Designing a nanobody against an ABM domain protein

The target, an ABM domain-containing protein from unclassified Lentisphaerota, poses a problem of mixed chemistry. Its binding site spans helices, strands and a loop, with leucine, valine, methionine and phenylalanine side chains lying among charged ones. A binder has to cover greasy surface without stranding a charge or a polar backbone group away from water.

Target sequence: MSDKDMITLVVPIRSRSDKKDAVRKRLVELAGQTVKEEGNICYNVHEEVAAPGDFIIYEKWKNQSALDFHMEQEYLKSFLSDGTELLREEIKGIFCKSLN

Starting nanobody (VHH): QVQLVESGGGSVQAGGSLRLSCVASGDVSSLLSGGWFRQAPGKEREGVAALRVRSGKTYYADSVKGRFTVSLDNAKNTVYLQMNSLKPEDTALYYCAAATEYPYNPLSARSWDYWGQGTQVTVSA

Structure prediction before any mutation:
Amino acid sequence: MSDKDMITLVVPIRSRSDKKDAVRKRLVELAGQTVKEEGNICYNVHEEVAAPGDFIIYEKWKNQSALDFHMEQEYLKSFLSDGTELLREEIKGIFCKSLN
Amino acid sequence: QVQLVESGGGSVQAGGSLRLSCVASGDVSSLLSGGWFRQAPGKEREGVAALRVRSGKTYYADSVKGRFTVSLDNAKNTVYLQMNSLKPEDTALYYCAAATEYPYNPLSARSWDYWGQGTQVTVSA
């Protein structure tokens, strides 16, 4: 697997204040499904210590096709379809270059 | 940082075609997505079509699927919207949009960083 094809994403997720427990549960479930994808290298969900209900997902994918496959999965689409009810802002991923 | 300029709008009778163009300039190498949005009088801005630059994947609102095609010419930093079989309900101010982040919901207007001034499309019965 070539490092130059690898994709690193950092994904902030901002729950509505009354939905943080639900979002936490959904993100843990989403991670459990995502790590089974052949193209997933890692999928680590973090909650901000100073801001409960605000999460950061650290993701690595083998290549663009792996990320494209992930974006088509029904379990991700299901989570996204609930986004207006659960989240206070849209989900956007930040492409990152690994420095180590 | 990024400027977007739309062109190609105009008036057309129902069943006609138009092609919109959006030229990006400035720091264009950081753009990850391009797209088209529209706003009819008295309505909220809605997503029409979007394209992911890295993969070429496209997304369409249900109301335009099969009639509209979004495409990218990387050499010209230009995103196009080919609009066929136009209907009066397609009448709107059409905006080009671009993003430097990876929107999970590419047809949501709140996901985009840069916007053009808009180009009017009017479809008469």

All structures and outcomes here are computed predictions about the interface, not measurements. Numbering is sequential along each chain and follows no antibody scheme. Mutations are always in the binder, mainly in its binding loops, CDR1 to CDR3. Each design is made from and compared with the reference, the best design so far, which is initially the starting nanobody.

1. What does Y104H, in CDR3, do to binding? Prediction: The design ranks far worse. The tyrosine lies against target V11, M71, L80 and I91, hydrogen bonds to target E59, and pairs its backbone with that of I91. With histidine, the complex cannot be modelled reliably. A smaller, more polar ring is probably a poor match for this hydrophobic pocket. Y104 stays.

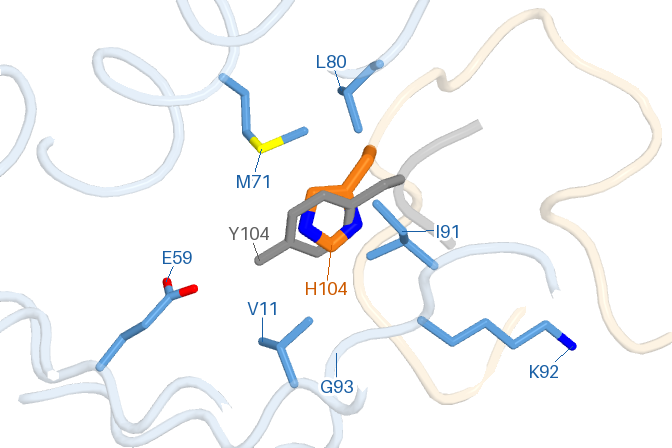
Y104H near target V11, E59, M71, L80 and I91, with the old side chain gray, the new one orange and target residues blue, as in all close-ups. Here and below, any dashes link polar atoms that lie close in one sampled model; the text goes by what most predictions agree on, which may be fewer bonds.

2. How does the binder fare with L32E in CDR1 and Y102L in CDR3? Prediction: Affinity is expected to rise. Glutamate 32 rests on target F95, as leucine did. Leucine 102 gives up tyrosine's contact with target L67 but keeps M71, F95 and the backbone hydrogen bond to G93. Elsewhere, binder D113 gains a salt bridge to target K92, binder R54 packs against Q64, and binder Y104 reaches K92 while losing its bond to E59. Neither mutation can be credited alone. Both enter the reference.

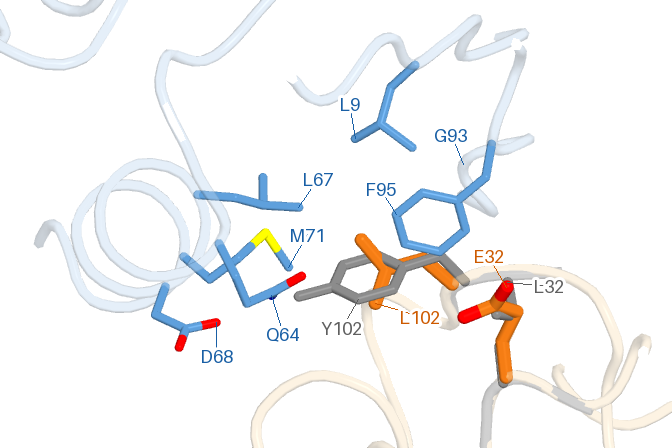
Y102L and L32E with target L67, M71, G93 and F95.

3. What follows from S55Y in CDR2? Prediction: Binding is predicted to weaken sharply. The serine sits against target Q64, on a helix, and the tyrosine variant has no dependable placement on the target. There may be too little room here for a bulky ring. S55 is kept.

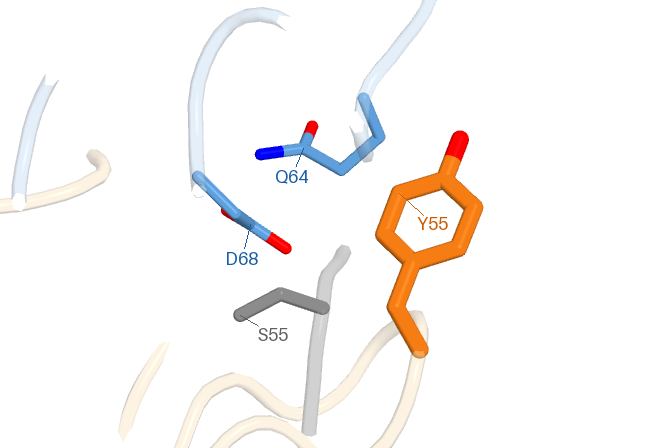
S55Y beside target Q64 and D68.

4. What happens when R54N and Y59R in CDR2 accompany Y104V in CDR3? Prediction: This combination ranks far worse and is dropped. In the reference, binder R54 lies on target Q64 and F95, binder Y59 only grazes target E72, and binder Y104 fills the hydrophobic pocket. No trustworthy complex emerges for the variant. Valine is probably too short to replace the ring, though the other mutations may share the blame.

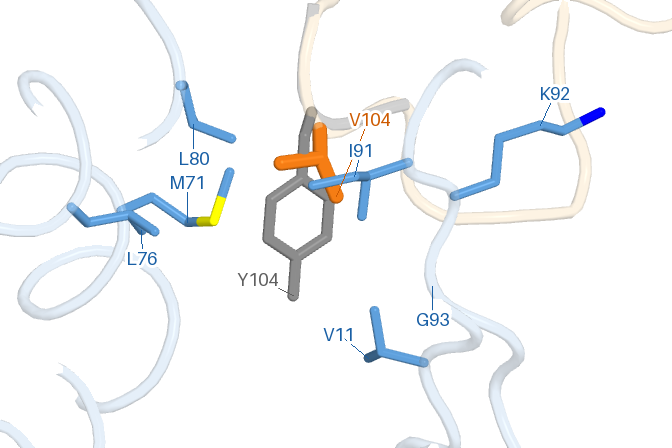
Y104V among target V11, M71, L76, L80 and I91.

5. How do S55D in CDR2 and L102E in CDR3 affect the ranking? Prediction: The design ranks worse. Aspartate 55 trades serine's contact with target Q64 for a position near the like charge of D68. Glutamate 102 loses leucine's packing and its backbone bond to target G93, merely brushing F95. The binder shifts: its R52 gains a salt bridge to D68 and its R54 a hydrogen bond to Q64, but E32 and R54 come off F95. Repulsion and a charge on greasy surface are both plausible costs. The reference is unchanged.

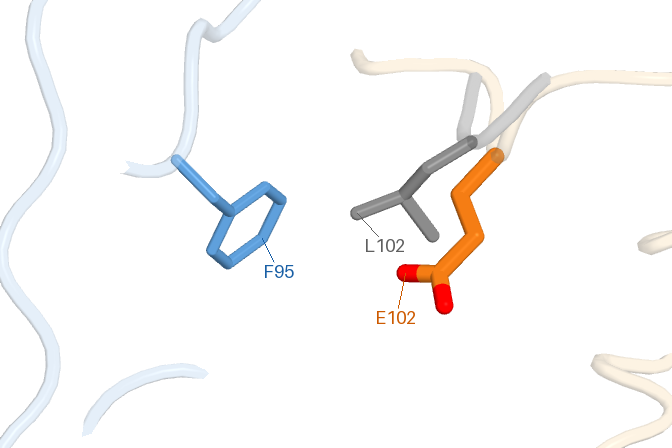
L102E and target F95, with the old binder laid onto the new pose.

6. What is the effect of N105R in CDR3? Prediction: It is expected to enhance affinity. Asparagine makes a hydrogen bond to target E90, in a loop. Arginine lies along that glutamate and forms a salt bridge with it. As this is the only mutation, the gain belongs to it, probably because a long, positive side chain offers both packing and a complementary charge. R105 joins the reference.

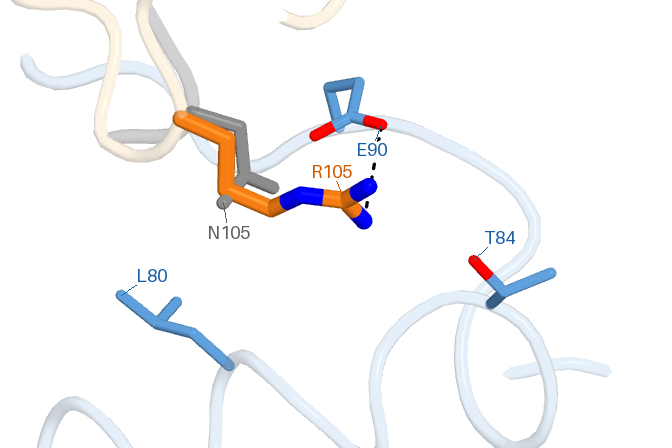
N105R with target L80, T84 and E90.

7. What does Y104H do in the present reference? Prediction: Predicted affinity falls steeply. Tyrosine here touches target V11, M71, L76, L80, I91 and K92, and histidine again leaves the binding pose uncertain. This tyrosine has no hydrogen bond to target E59, so losing that bond cannot be the explanation. Poorer hydrophobic filling fits both histidine designs. The mutation is discarded.

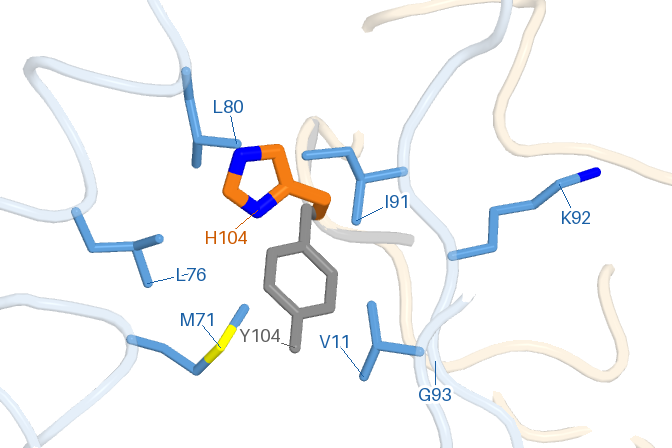
Y104H near target V11, M71, L76, L80 and I91, with the variant laid onto the earlier design's pose.

8. How does the binder respond to E32S in CDR1 with E101K and Y104F in CDR3? Prediction: Predicted binding is stronger. Serine 32 retains only a light touch on target F95. Lysine 101 packs against target K92 and I94 as glutamate did, despite the reversed charge. Phenylalanine 104 keeps the backbone bond to target I91 and most of the pocket, gaining L9 and losing L76. Binder R105 also reaches target L80, while binder L102 leaves M71. These contacts do not single out a cause. All three mutations are carried forward.

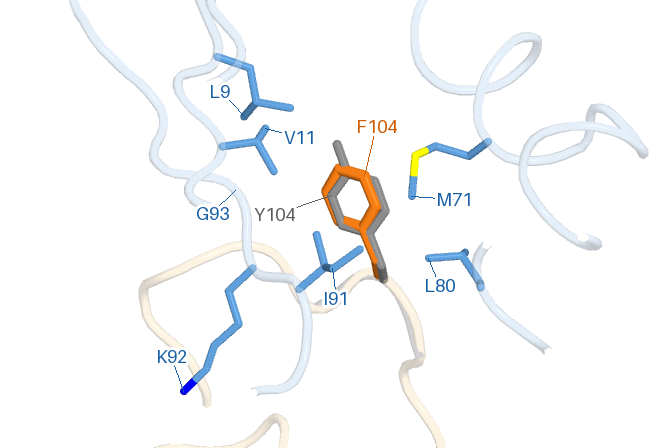
Y104F among target L9, V11, M71, L80 and I91.

9. What comes of R110K in CDR3? Prediction: The ranking is about the same. Both arginine and lysine only skim target E90 and K92. The swap preserves the positive charge at the fringe of the interface, where the exact shape seems to matter little. The reference keeps R110.

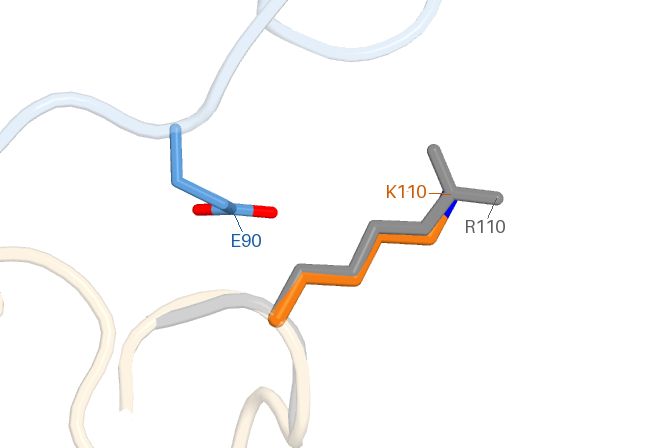
R110K beside target E90.

10. How does R54L in CDR2 compare with the reference? Prediction: It is expected to reduce affinity. Arginine lies against the ring of target F95, whereas leucine loses that contact and just brushes Q64. Being hydrophobic is apparently not enough: arginine's reach and flat, charged tip may suit the aromatic ring better. R54 stays.

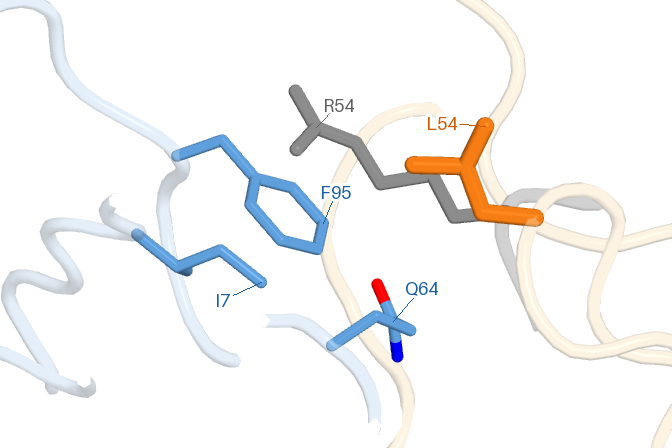
R54L with target I7, Q64 and F95.

11. What do L102I, P103V and R105F do together in CDR3? Prediction: The design ranks far worse and is set aside. In the reference, L102 bonds to the backbone of target G93 and packs on F95, P103 lightly touches target I91, and R105 pairs with target E90. The variant cannot be positioned with confidence. It removes a charge partner and puts two beta-branched residues into the loop, one replacing a rigid proline. Any of these changes could be responsible.

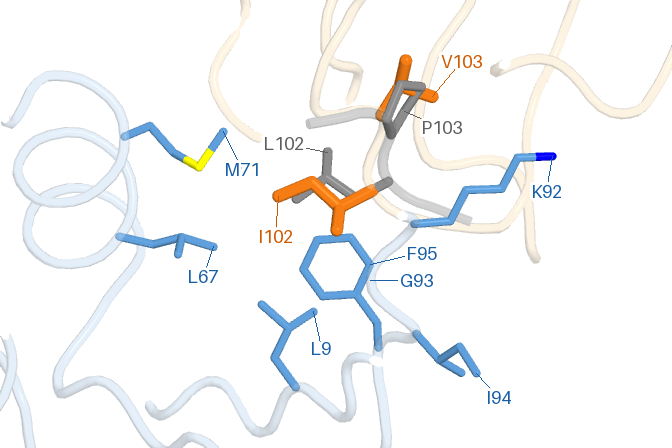
L102I and P103V near target L9, M71, G93 and F95.

12. What is the result of F104Y in CDR3? Prediction: Predicted affinity is essentially unchanged. Tyrosine loses the contact with target L9 but keeps the rest of the pocket and the backbone bond to I91. Either six-membered ring seems to serve, which suggests that the gain in design 8 owes more to its other mutations. F104 remains.

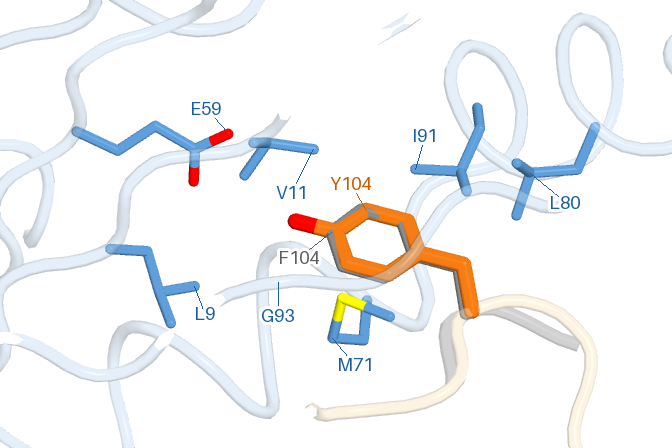
F104Y among target L9, V11, E59, M71, L80 and I91.

13. How does the binder fare with S32E in CDR1 and S111G in CDR3? Prediction: Predicted binding is weaker. Glutamate 32 makes fuller contact with target F95, and glycine 111, like serine, hardly meets target E90 and K92. However, binder S55 no longer packs on target Q64, nor binder R105 on E90. Glycine may loosen the loop, or glutamate may be unwelcome beside an aromatic ring; the pair cannot be separated. Neither is kept.

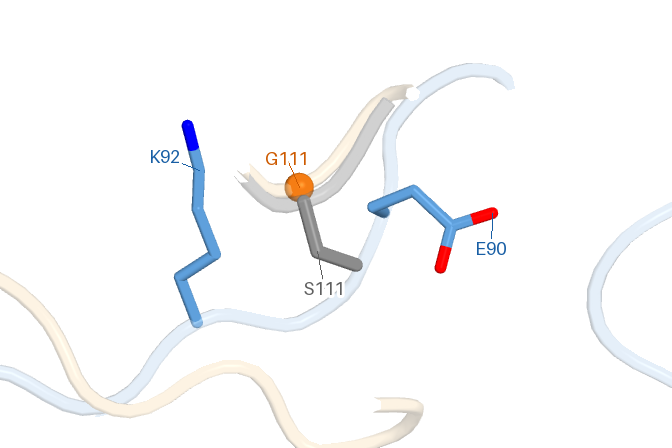
S111G near target E90 and K92.

14. What happens when S32E and S111G are combined with R110K in CDR3? Prediction: This design also ranks worse than the reference. Glutamate 32 again lies on target F95, and glycine 111 stays peripheral. Lysine 110 now packs against target E90, but binder R105 again loses its packing there. Since R110K is neutral alone, the other two mutations are the likely cause. The reference stands.

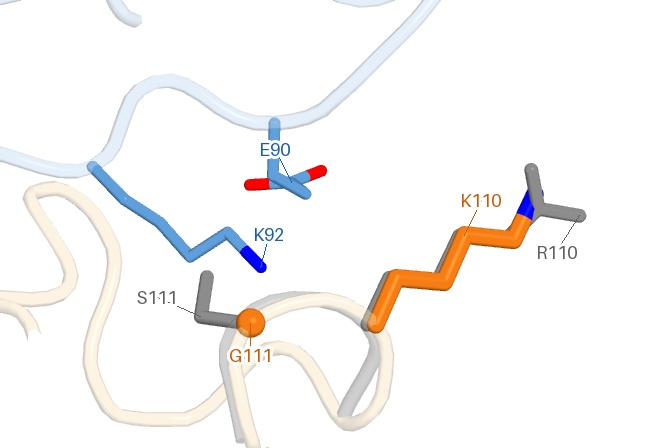
R110K and S111G with target E90 and K92.

15. What is the effect of S55R in CDR2 with F104Y in CDR3? Prediction: The pair is predicted to weaken binding. Arginine 55 keeps the contact with target Q64 and adds a hydrogen bond to S65 and a salt bridge to D68. Tyrosine 104 loses target L9 but reaches L76 and bonds to E59. Meanwhile, binder R54 leaves target F95. F104Y alone is neutral, so suspicion falls on S55R, whose new polar bonds may not repay the displacement of its neighbor. Neither is adopted.

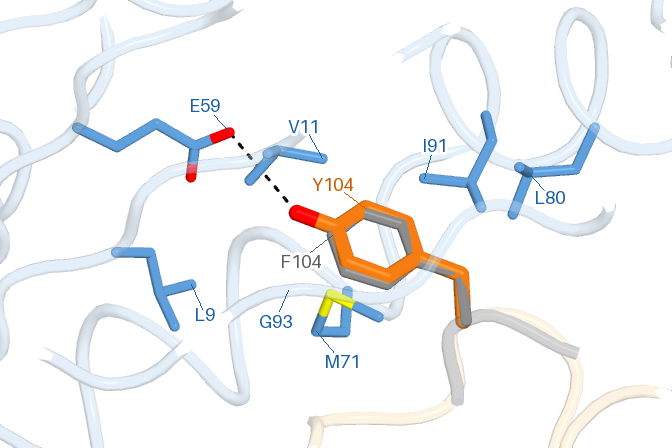
F104Y with target L9, V11, E59, M71 and L80.

16. What follows from R52I in CDR2 with R105L and R110K in CDR3? Prediction: Expected affinity drops sharply, and the design is rejected. Position 52 goes from a faint touch on target M71 to no stable contact. Leucine 105 still meets target L80 but loses both the packing and the salt bridge with E90. Lysine 110 settles against E90, and binder L102 gains target L9. The lost salt bridge is a likely cost, consistent with design 6, although R52I may contribute.

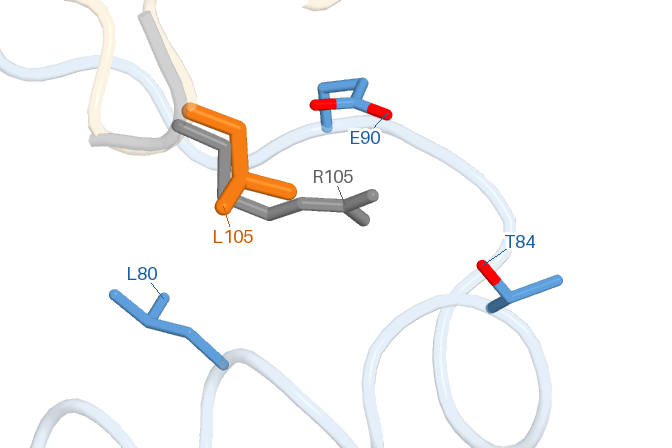
R105L beside target L80, T84 and E90.

17. How do L102H, S108Y and S111Y in CDR3 change the picture? Prediction: The variant ranks far worse. The reference has L102 on target G93 and F95, S108 hydrogen bonded to target E90, and S111 at the margin near E90 and K92. No convincing pose is found for the variant. Large rings replacing serines could crowd the loop, and histidine may suit the surface under 102 poorly, but the effects are not separable. None is retained.

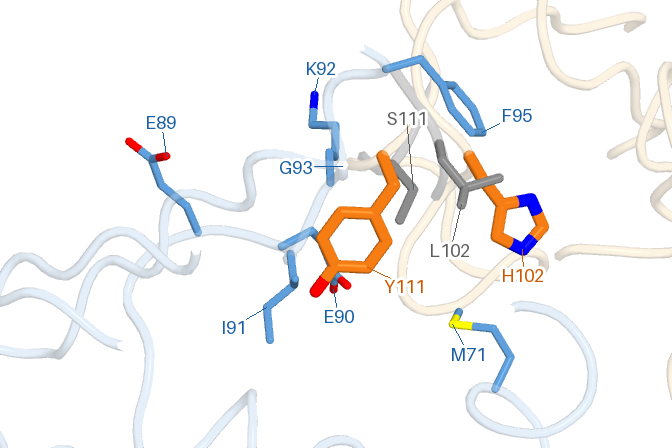
L102H and S111Y near target E90, K92, G93 and F95, with the variant laid onto the earlier design's pose.

18. What does S32E in CDR1 do alongside R105F and R110Y in CDR3? Prediction: Predicted binding is much weaker. Before the change, S32 grazes target F95, R105 lies on target L80 and pairs with E90, and R110 sits at the edge of E90 and K92. Afterward the modelled complex is too uncertain to read. Two positive charges disappear from around E90, a plausible cost, though S32E also features in other lower-ranking designs. The reference holds.

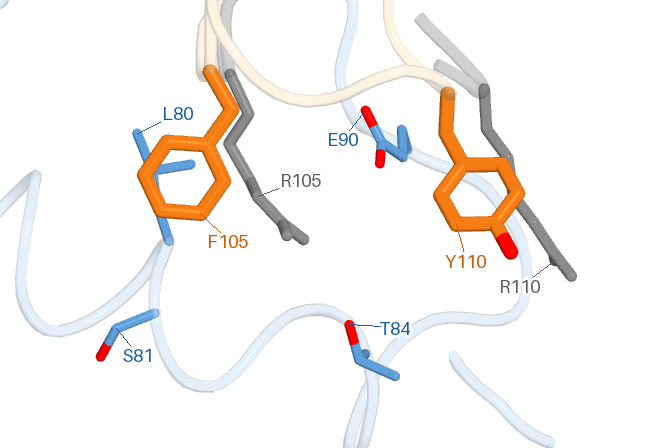
R105F and R110Y with target L80, S81, T84 and E90.

19. How does the binder fare with R54K in CDR2 and F104L in CDR3? Prediction: The design ranks far worse. Lysine 54 keeps the charge but loses target F95, only brushing Q64. Leucine 104 still touches target M71, L80 and I91, but loses L9, V11, K92 and the backbone bond to I91. Contacts gained by binder S32 with target F95, L102 with L9 and S111 with E90 do not compensate. Both replacements probably lack the shape of the originals, and neither is kept.

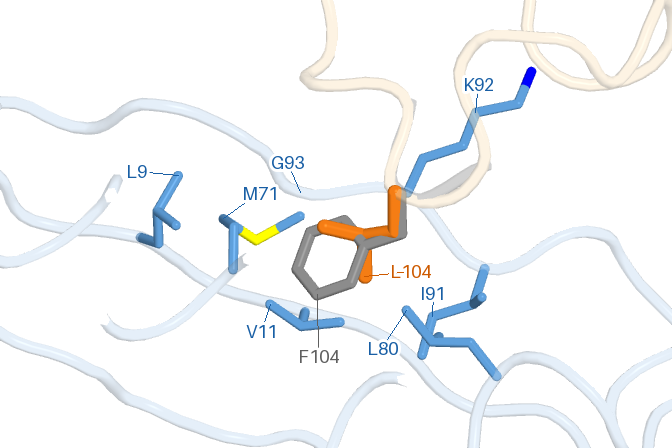
F104L among target L9, V11, M71, L80 and I91.

The best design overall is design 8. It ranks far better than the starting nanobody, has a confidently predicted interface, and differs from the start by L32S, E101K, Y102L, Y104F and N105R.

Final sequence: QVQLVESGGGSVQAGGSLRLSCVASGDVSSLSSGGWFRQAPGKEREGVAALRVRSGKTYYADSVKGRFTVSLDNAKNTVYLQMNSLKPEDTALYYCAAATKLPFRPLSARSWDYWGQGTQVTVSA

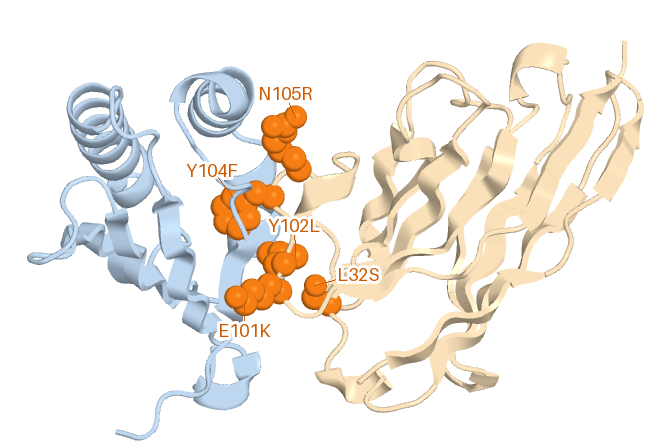
The whole final complex, with the target pale blue, the binder pale orange and the side chains that differ from the start as orange spheres.

What does this target want from a binder? The predictions favor a CDR3 that pairs its backbone with target I91 and G93 through positions 104 and 102, with phenylalanine or tyrosine at 104 filling the pocket of V11, M71, L80 and I91. Leucine at 102 suits the surface at G93 and F95. Arginine at 105 is favored for its salt bridge to target E90, supported by a hydrogen bond from binder S108. Binder K101 packs on target K92 and I94, and binder D113 pairs with K92. In CDR2, the predictions favor arginine at 54 against target F95 and a small serine at 55 against Q64, while binder K57 pairs with target E72. Position 110 accepts arginine or lysine.

The predictions argue against histidine at 104, leucine at 54 and tyrosine at 55. Less directly, since these mutations come in combinations, they disfavor aliphatic residues at 104, hydrophobic replacements at 105, charges at 55, glutamate or histidine at 102, and glutamate at 32 paired with glycine at 111. New contacts at the rim are not predicted to make up for losing the central ones.